The surface this binder covers is dominated by one helix of the target, a copper chaperone from Nitrosomonas. Acidic side chains line that helix, with a lysine and a few small or oily residues among them. The footprint also takes in part of a neighbouring helix, the loop that follows it, and the last strand of the chain. The binder is an antibody Fv, and its two chains are called VH and VL throughout. All structures and binding effects described here are computed; none has been measured.

Target sequence: MIQTTLIKIGGMTCMGCVKSIQTILDGTSGINQVEISLDQALATIQHDPAIVDVDQLKAIIEDTGFEIINE
Starting VH and VL sequences: VH: EVQLVESGGGLVQPGGSLRLSCAASGYTRGSPRINWVRQAPGKGLEWVGRIRLKSGRTQYSGKFKGRFTISADTSKNTAYLQMNSLRAEDTAVYYCARLPGPMAGEEDVWGQGTLVTVSS VL: DIQMTQSPSSLSASVGDRVTITCRSSQSNYDSNIGYFREWYQQKPGKAPKLLIYKASTLYSGVPSRFSGSGSGTDFTLTISSLQPEDFATYYCFQNGYTSATFGQGTKVEIK

The two are predicted to dock like this:
Amino acid sequence: MIQTTLIKIGGMTCMGCVKSIQTILDGTSGINQVEISLDQALATIQHDPAIVDVDQLKAIIEDTGFEIINE
Amino acid sequence: EVQLVESGGGLVQPGGSLRLSCAASGYTRGSPRINWVRQAPGKGLEWVGRIRLKSGRTQYSGKFKGRFTISADTSKNTAYLQMNSLRAEDTAVYYCARLPGPMAGEEDVWGQGTLVTVSS
Amino acid sequence: DIQMTQSPSSLSASVGDRVTITCRSSQSNYDSNIGYFREWYQQKPGKAPKLLIYKASTLYSGVPSRFSGSGSGTDFTLTISSLQPEDFATYYCFQNGYTSATFGQGTKVEIK
């Protein structure tokens, strides 16, 4: 079952940051689509939660050096 | 300089419980991950799981999920491995380690290991 | 779960020999910024492991240039170009991905 999850990301201040997060998430099994908005500080992620759940998505983003906010 | 020190190992009877600690020092930025790795006498390395110290988010090897729980106390910069329902096959040296992450600049740092012996 | 299988499980070699250890994984994992999430560790008895190679082919700081890593997809290789006395140890491949991590079973390199 495919789910769309919105994650607010702290510390994302440039397009290099957006590209880094996008590339890592695009490489992650269970993710169908990722959109990153620098202006909204927001990742919109379409994924299969049976393969990669919301906590795992947040952990992946944290591992790139950014914080999860408004959780 | 990053340092990791394990503690809490010892002798425990089958069915018992034990909590190991991994005190981290020397790093103050990023979102450090602490991995737990064990090695039974004469055997290979086994990854148990890991935790991100600041958020508490964990991942586990499927082999250990349910009996072993990883937690952290961010104020003490310390990770814990809670082991329940221990069996003889859980006898091993338990390491905590900071392994390279997706971002450049993480170091390969291992603690000295702490021995857990499960024996009647 | 990604499974990691090393070959051989053990080998005997002499100082000066070229040694090759292979590691096969059940899945590929790749990131265009990080590369392949494949690492090689060396462990001597009674000691914690030490990192040799990360990102499949990148030499860790302080590791001698006789160590090299190669491979792609699911097949990876550690090579020691000229075995030295201090290289008799057990070697582990390791996948260190975003959602899981797995060691290979190890390869013991012994003196002939």
């Amino acid at each position: 079952m495919i789910q769309t999850t919105l994650i607010k990301i702290g510390g994302m201040t440039c397009m290099g940051c957006v590209k880094s997060i996008q590339t890592i998430l695009d490489g992650t099994s269970g993710i169908n689509q990722v959109e990153i908005s620098l202006d909204q500080a927001l990742a919109t992620i379409q994924h299969d939660p049976a393969i990669v759940d919301v906590d795992q998505l947040k952990a992946i983003i944290e591992d790139t050096g950014f914080e999860i906010i408004n959780e | 300089e990053v340092q990791l020190v394990e503690s809490g190992g010892g002798l425990v009877q089958p069915g018992g419980s034990l909590r190991l600690s991994c005190a981290a020092s020397g790093y103050t930025r990023g979102s450090p991950r602490i991995n737990w790795v064990r090695q039974a006498p004469g055997k290979g390395l086994e990854w148990v799981g890991r935790i991100r110290l600041k958020s508490g988010r964990t991942q586990y090897s499927g082999k250990f999920k349910g009996r072993f729980t990883i937690s952290a106390d961010t104020s003490k910069n310390t990770a814990y491995l809670q082991m329940n329902s221990l069996r003889a096959e859980d006898t091993a040296v338990y390491y905590c380690a900071r392994l390279p992450g997706p971002m450049a600049g993480e170091e390969d740092v291992w603690g000295q290991g702490t021995l857990v012996t499960v024996s009647s | 779960d990604i499974q990691m299988t090393q070959s051989p499980s053990s080998l005997s070699a002499s100082v000066g020999d070229r040694v090759t250890i292979t590691c096969r994984s059940s899945q590929s994992n790749y990131d265009s910024n990080i590369g392949y999430f494949r690492e090689w560790y060396q462990q001597k008895p009674g000691k914690a492991p030490k990192l040799l190679i990360y990102k499949a082919s990148t030499l860790y700081s302080g590791v001698p240039s006789r160590f090299s890593g190669s491979g792609s997809g699911t097949d990876f290789t550690l090579t020691i170009s000229s075995l030295q006395p201090e290289d008799f140890a057990t070697y582990y491949c390791f996948q260190n991905g975003y959602t899981s991590a797995t060691f290979g079973q190890g390869t013991k390199v012994e003196i002939k």

Residues are numbered sequentially along each chain as shown. In the starting model, VH does most of the work. Arg33 and Arg52 form salt bridges with target Asp63, Arg57 does the same with Glu62 and Glu71, and Ser55 hydrogen-bonds to Glu62. VH Pro102 and Met103 rest against Asp63 and Thr64. VL contributes mainly Tyr98, which lies on Ile24 and Ile60.

Trial 1 makes the VH replacement R57N, and a flag goes up for a large predicted loss of affinity. Arg57, in CDR-H2, lies over target Lys58, Ala59 and Glu62 and pairs with Glu62 and Glu71. Asn57 yields no pose the model can trust, so its contacts cannot be read. A likely reason is that asparagine is short and uncharged, and cannot replace those salt bridges. The starting design remains the running best.

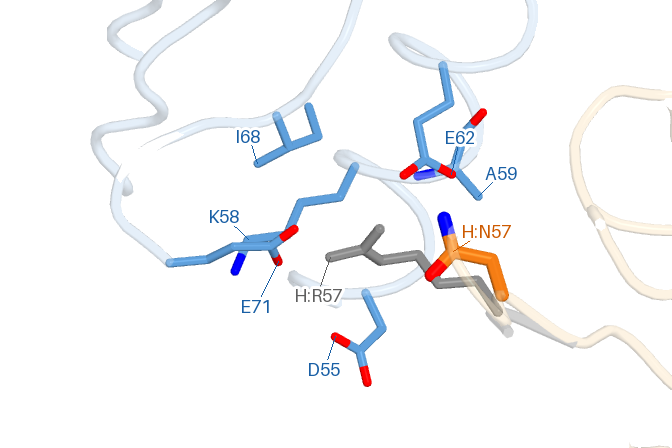
VH R57N, with the variant laid onto the earlier design's pose: old side chain gray, new one orange, and target residues, including Lys58, Glu62 and Glu71, blue. Throughout, dashed lines are the polar contacts of just the one model drawn; a bond that most other predictions lack is treated as absent in the text.

Trial 2 puts lysine at the same place, VH R57K, and scoring again suggests far poorer binding to the target. Lysine keeps the positive charge, yet here too the model settles on no reliable pose. Charge alone therefore seems insufficient; arginine's larger, flatter head group may matter among these acids. The running best is unchanged.

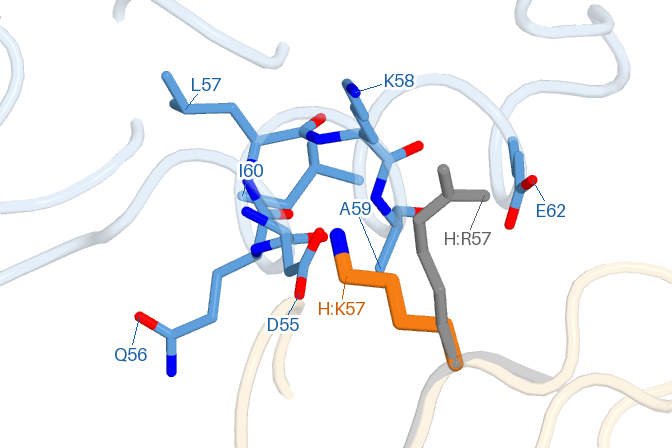
VH R57K, with the variant laid onto the earlier design's pose, near target Asp55, Lys58, Ala59 and Glu62.

Trial 3 turns to CDR-L1 with VL N33Y, which is predicted to render the binder neither more nor less potent. Asn33 only grazes target Ser20 and Thr23, whereas Tyr33 lies against Thr23. The extra aromatic surface appears to meet too little of the target to matter. The replacement is not carried forward.

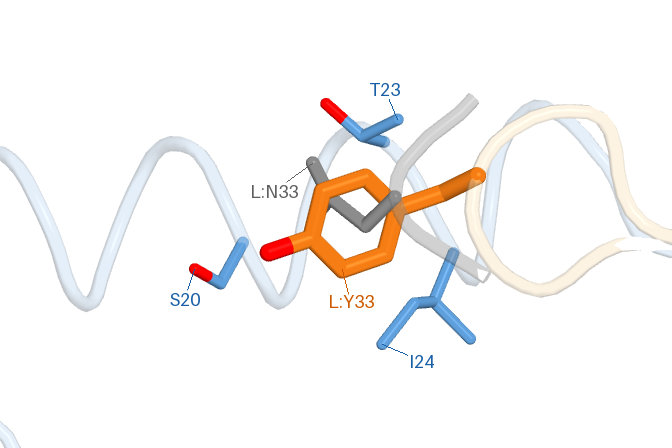
VL N33Y beside target Ser20, Thr23 and Ile24.

Trial 4 is VL T99I, in CDR-L3, and after it the predicted affinity is about the same. Thr99 sits at the edge of target Gln56 and Ile60; Ile99 stays just as peripheral, adding only a glancing approach to Thr28. A greasier side chain probably gains little where contact is so light. The running best still has Thr99.

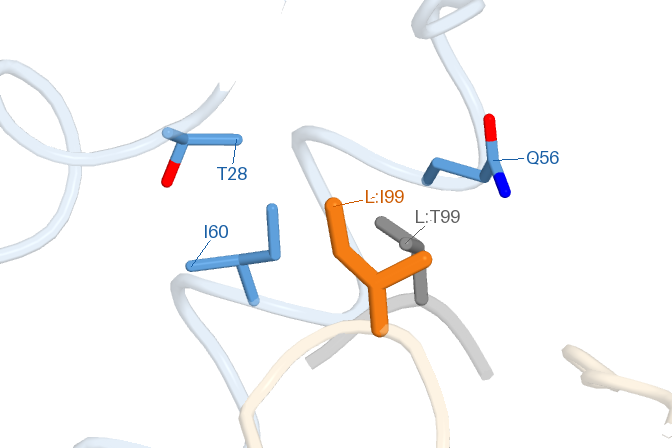
VL T99I near target Thr28, Gln56 and Ile60.

Trial 5 moves to CDR-H3 with VH G101R, and with it in place predicted binding rises. Gly101 has no steady contact with the target. Arg101 comes near Asp63, though only lightly, and the attraction of opposite charges is a plausible source of the gain. This replacement is kept, and the running best now carries Arg101.

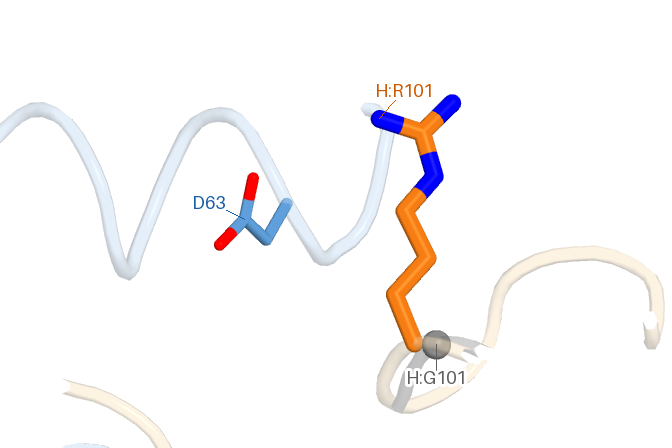
VH G101R and target Asp63.

Trial 6 combines VL S32N + VL Y98K, and the flag is for a large predicted gain in affinity. Asn32 trades Ser32's slight contact with target Thr23 for one with Gly27. Tyr98 rests on Ile24 and Ile60; Lys98 still covers both, reaches Thr28, and hydrogen-bonds to Thr28 and to the backbone of Ile24. VH Arg101 also settles onto Asp63. The added polar contacts may explain the gain, but the pair was tested together, so neither replacement can claim it. Both enter the running best.

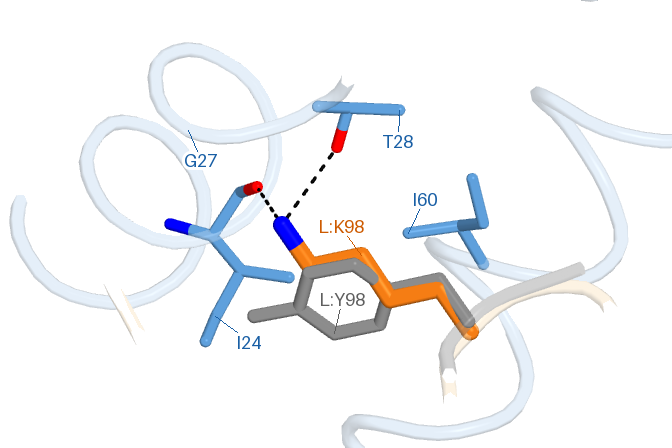
VL Y98K among target Ile24, Gly27, Thr28 and Ile60.

Trial 7 joins VH M103T + VL N33L, and scoring suggests essentially unchanged binding to the target. Met103 lies on target Ser20 and Thr64; Thr103 gives up that packing for a hydrogen bond to the backbone of Thr64. Leu33 rests on Thr23, where Asn33 has only loose contacts. VH Gln59 also gains a hydrogen bond to Gln56. Losses and gains may simply offset each other. Neither replacement is adopted.

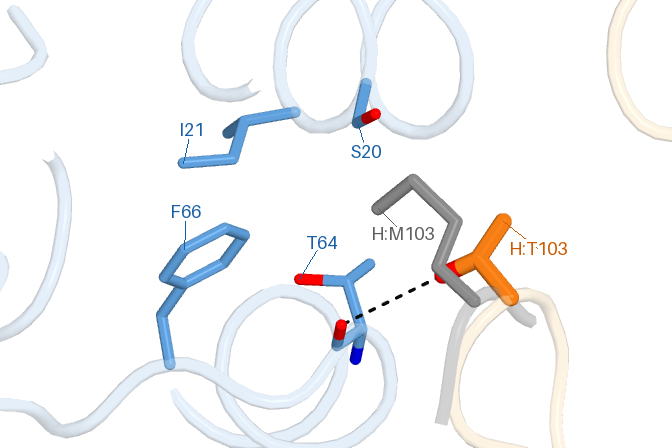
VH M103T near target Ser20, Ile21, Thr64 and Phe66.

Trial 8 is VH S55D, which is predicted to render the binder far less potent. Ser55 hydrogen-bonds to target Glu62; Asp55 holds no steady contact, and the whole pose shifts. VH Arg52 now pairs with Glu62, but the salt bridges from VH Lys54 to Glu67 and from VH Arg57 to target Asp55 are gone. Placing a negative charge beside an acidic surface probably causes repulsion. Ser55 stays in the running best.

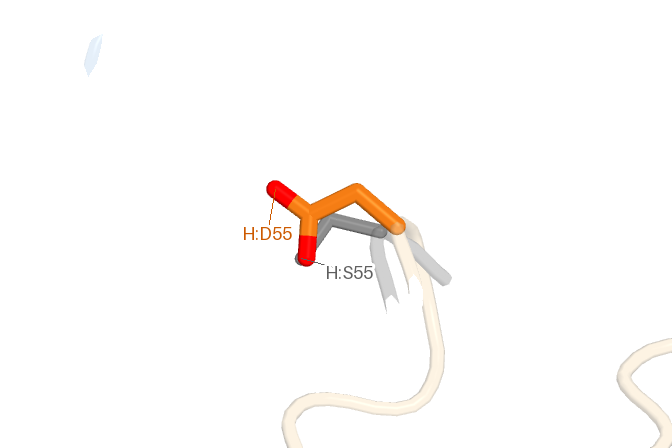
VH S55D, with the old binder laid onto the new pose; no target residue is close enough to be drawn.

Trial 9 pairs VH M103S + VL K98S, and after it the predicted affinity is lower. Ser103 loses Met103's contacts with target Ser20 and Thr64. Ser98 gives up Lys98's hydrogen bonds to Thr28 and the Ile24 backbone, finding one to Asp63 instead. Serine is short at both positions, so lost reach is a reasonable explanation, though the two effects cannot be separated. The running best keeps Met103 and Lys98.

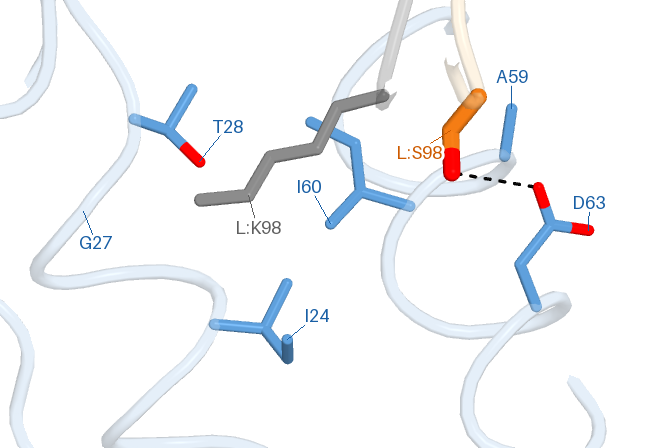
VL K98S near target Ile24, Thr28, Ile60 and Asp63.

Trial 10 brings together VL D31Y + VL K98F, and with both in place predicted binding falls. Tyr31 packs against target Ile24 and Gly27, which Asp31 merely approaches. Phe98 rests on Ile24, Ile60 and Asp63, but cannot make the hydrogen bonds of Lys98. VH Arg101 also loses its packing on Asp63. More aromatic surface evidently does not compensate, although the shares of the two replacements remain unknown. Neither is retained.

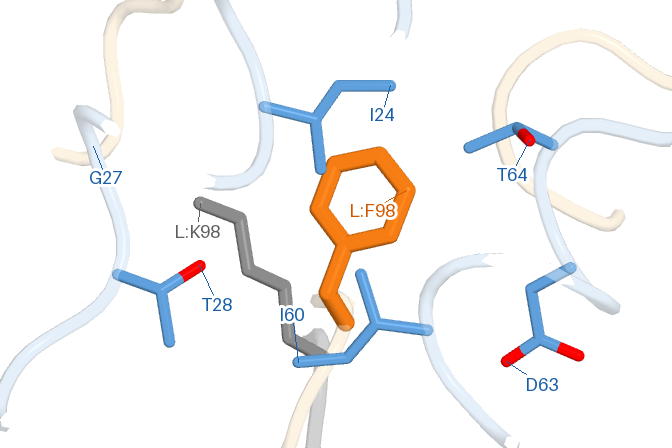
VL K98F near target Ile24, Thr28, Ile60 and Asp63.

Trial 11 is VH Q59M, and it earns a flag for a large predicted loss of affinity. Gln59, in CDR-H2, makes only a light contact with target Ala59; Met59 makes no steady one, and the pose shifts. So small a contact does not explain so large an effect, and the cause stays open. Gln59 remains.

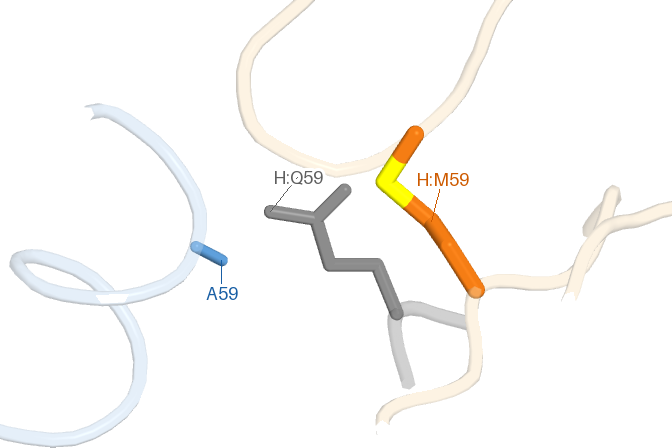
VH Q59M and target Ala59.

Trial 12 returns to CDR-H3 with VH A104L, and scoring suggests better binding to the target. Ala104 skims Asp63, Thr64 and Gly65, while Leu104 packs firmly on Thr64 and Gly65. Its neighbour Met103 now lies on Ile24. The larger nonpolar side chain probably covers more of the target here. Leu104 joins the running best.

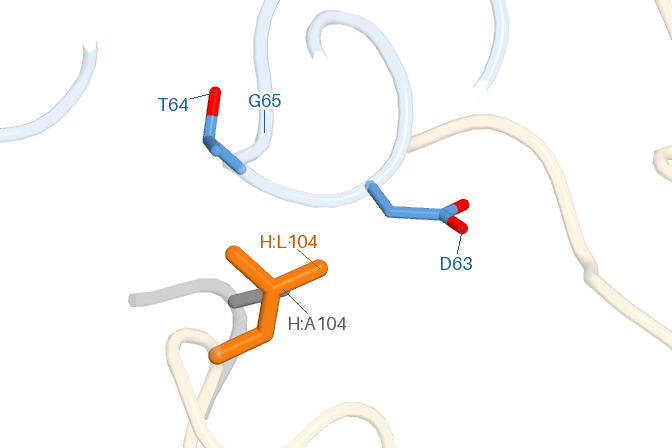
VH A104L against target Asp63, Thr64 and Gly65.

Trial 13 is VH M103D, which is predicted to render the binder far less potent. Met103 packs on target Ile24; Asp103 touches nothing steadily. Two salt bridges also disappear, VH Lys54 with Glu67 and VH Arg101 with Asp63. A charged side chain suits an oily neighbour poorly, and its negative sign is unlikely to help near so many acids. Met103 stays.

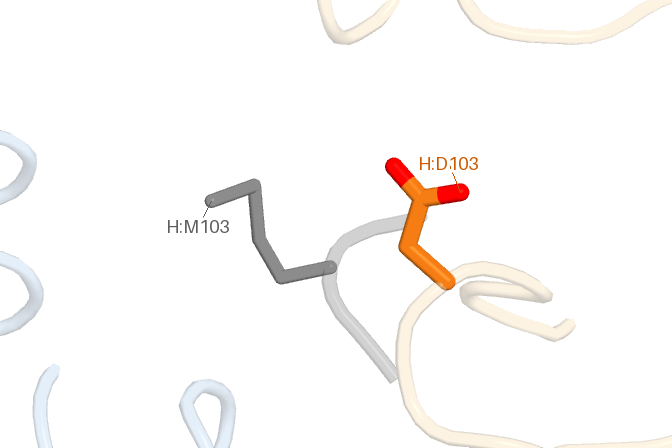
VH M103D, with the old binder laid onto the new pose; no target residue is close enough to be drawn.

Trial 14 combines VH S31N + VH M103D, and after it the predicted affinity is lower. Asn31 hydrogen-bonds to target Glu62, where Ser31 has no steady contact. Asp103 again loses Ile24, and Arg101 again loses Asp63. The drop is smaller than with M103D alone, so the polar contact from Asn31 may offset part of the damage. The running best is untouched.

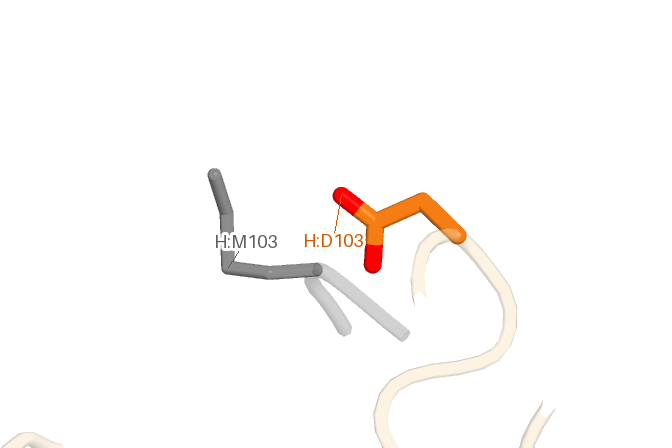
VH M103D from the paired trial, with the old binder laid onto the new pose; no target residue is close enough to be drawn.

Trial 15 isolates VH S31N, and with it in place predicted binding stays about level. Without Asp103, Asn31 only brushes target Glu62 and forms no hydrogen bond, which fits the lack of effect. Ser31 is kept.

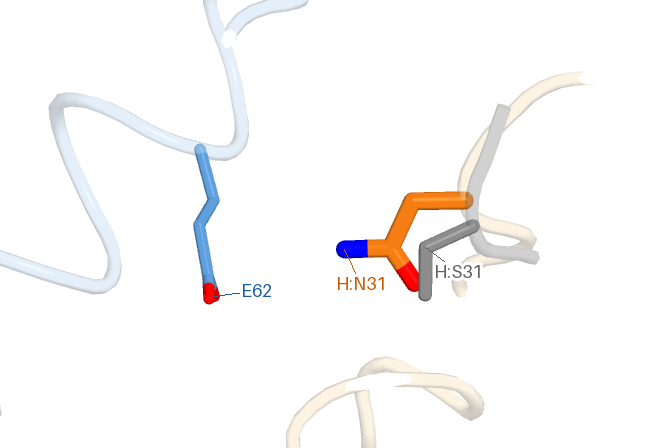
VH S31N and target Glu62.

Trial 16 joins VH S55P + VH L104I, and the flag is for a large predicted loss of affinity. Pro55 rests on target Glu62 but lacks the hydrogen bond of Ser55. Ile104 still packs on Thr64 and Gly65 and adds Asp63, yet Met103 leaves Ile24. Losing the polar contact at position 55 may contribute, but the pairing hides each share. Neither replacement is kept.

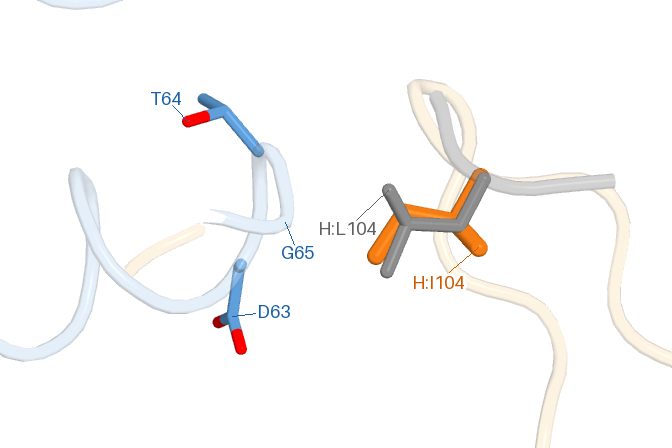
VH L104I against target Asp63, Thr64 and Gly65.

The overall best is therefore the design from trial 12, which carries VH G101R + VH A104L + VL S32N + VL Y98K and is predicted to bind far better than the start.

Final VH and VL sequences: VH: EVQLVESGGGLVQPGGSLRLSCAASGYTRGSPRINWVRQAPGKGLEWVGRIRLKSGRTQYSGKFKGRFTISADTSKNTAYLQMNSLRAEDTAVYYCARLPRPMLGEEDVWGQGTLVTVSS VL: DIQMTQSPSSLSASVGDRVTITCRSSQSNYDNNIGYFREWYQQKPGKAPKLLIYKASTLYSGVPSRFSGSGSGTDFTLTISSLQPEDFATYYCFQNGKTSATFGQGTKVEIK

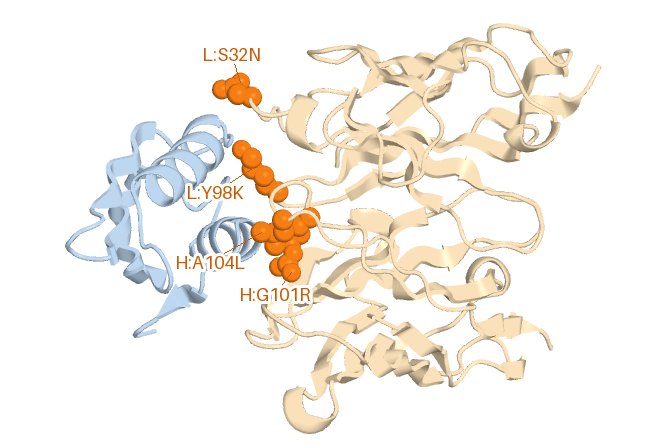
The whole final complex, with the target pale blue, the binder pale orange, and the side chains that differ from the start shown as orange spheres.

What this target seems to want is positive charge from VH, set against its acidic helix and last strand. In the final model, Arg33, Arg52 and Arg101 gather around target Asp63, Lys54 pairs with Glu67, and Arg57 reaches Asp55, Glu62 and Glu71. The predictions favor arginine at VH 57 specifically, since lysine and asparagine both fail badly there. At VH 55 they favor a small polar residue that can hydrogen-bond to Glu62: aspartate is strongly disfavored, and proline fares badly too, though only in a pair.

CDR-H3 needs nonpolar cover beside those charges. Leucine is favored over alanine at VH 104; isoleucine there was tried only alongside S55P, so its own merit is unclear. At VH 103, methionine suits Ile24 and aspartate should be avoided, while threonine looked tolerable in a pair tested before Leu104 arrived.

On VL, position 98 appears to want a long side chain that both covers Ile24 and Ile60 and hydrogen-bonds near Thr28. Lysine does this; serine and phenylalanine look worse, but always with a second replacement present. Asn32 contacts Gly27 in the final model, though its separate value is untested. VL 33 and 99 and VH 31 seem forgiving and offer little to gain, whereas VH Gln59 is best left alone, even without a clear reason.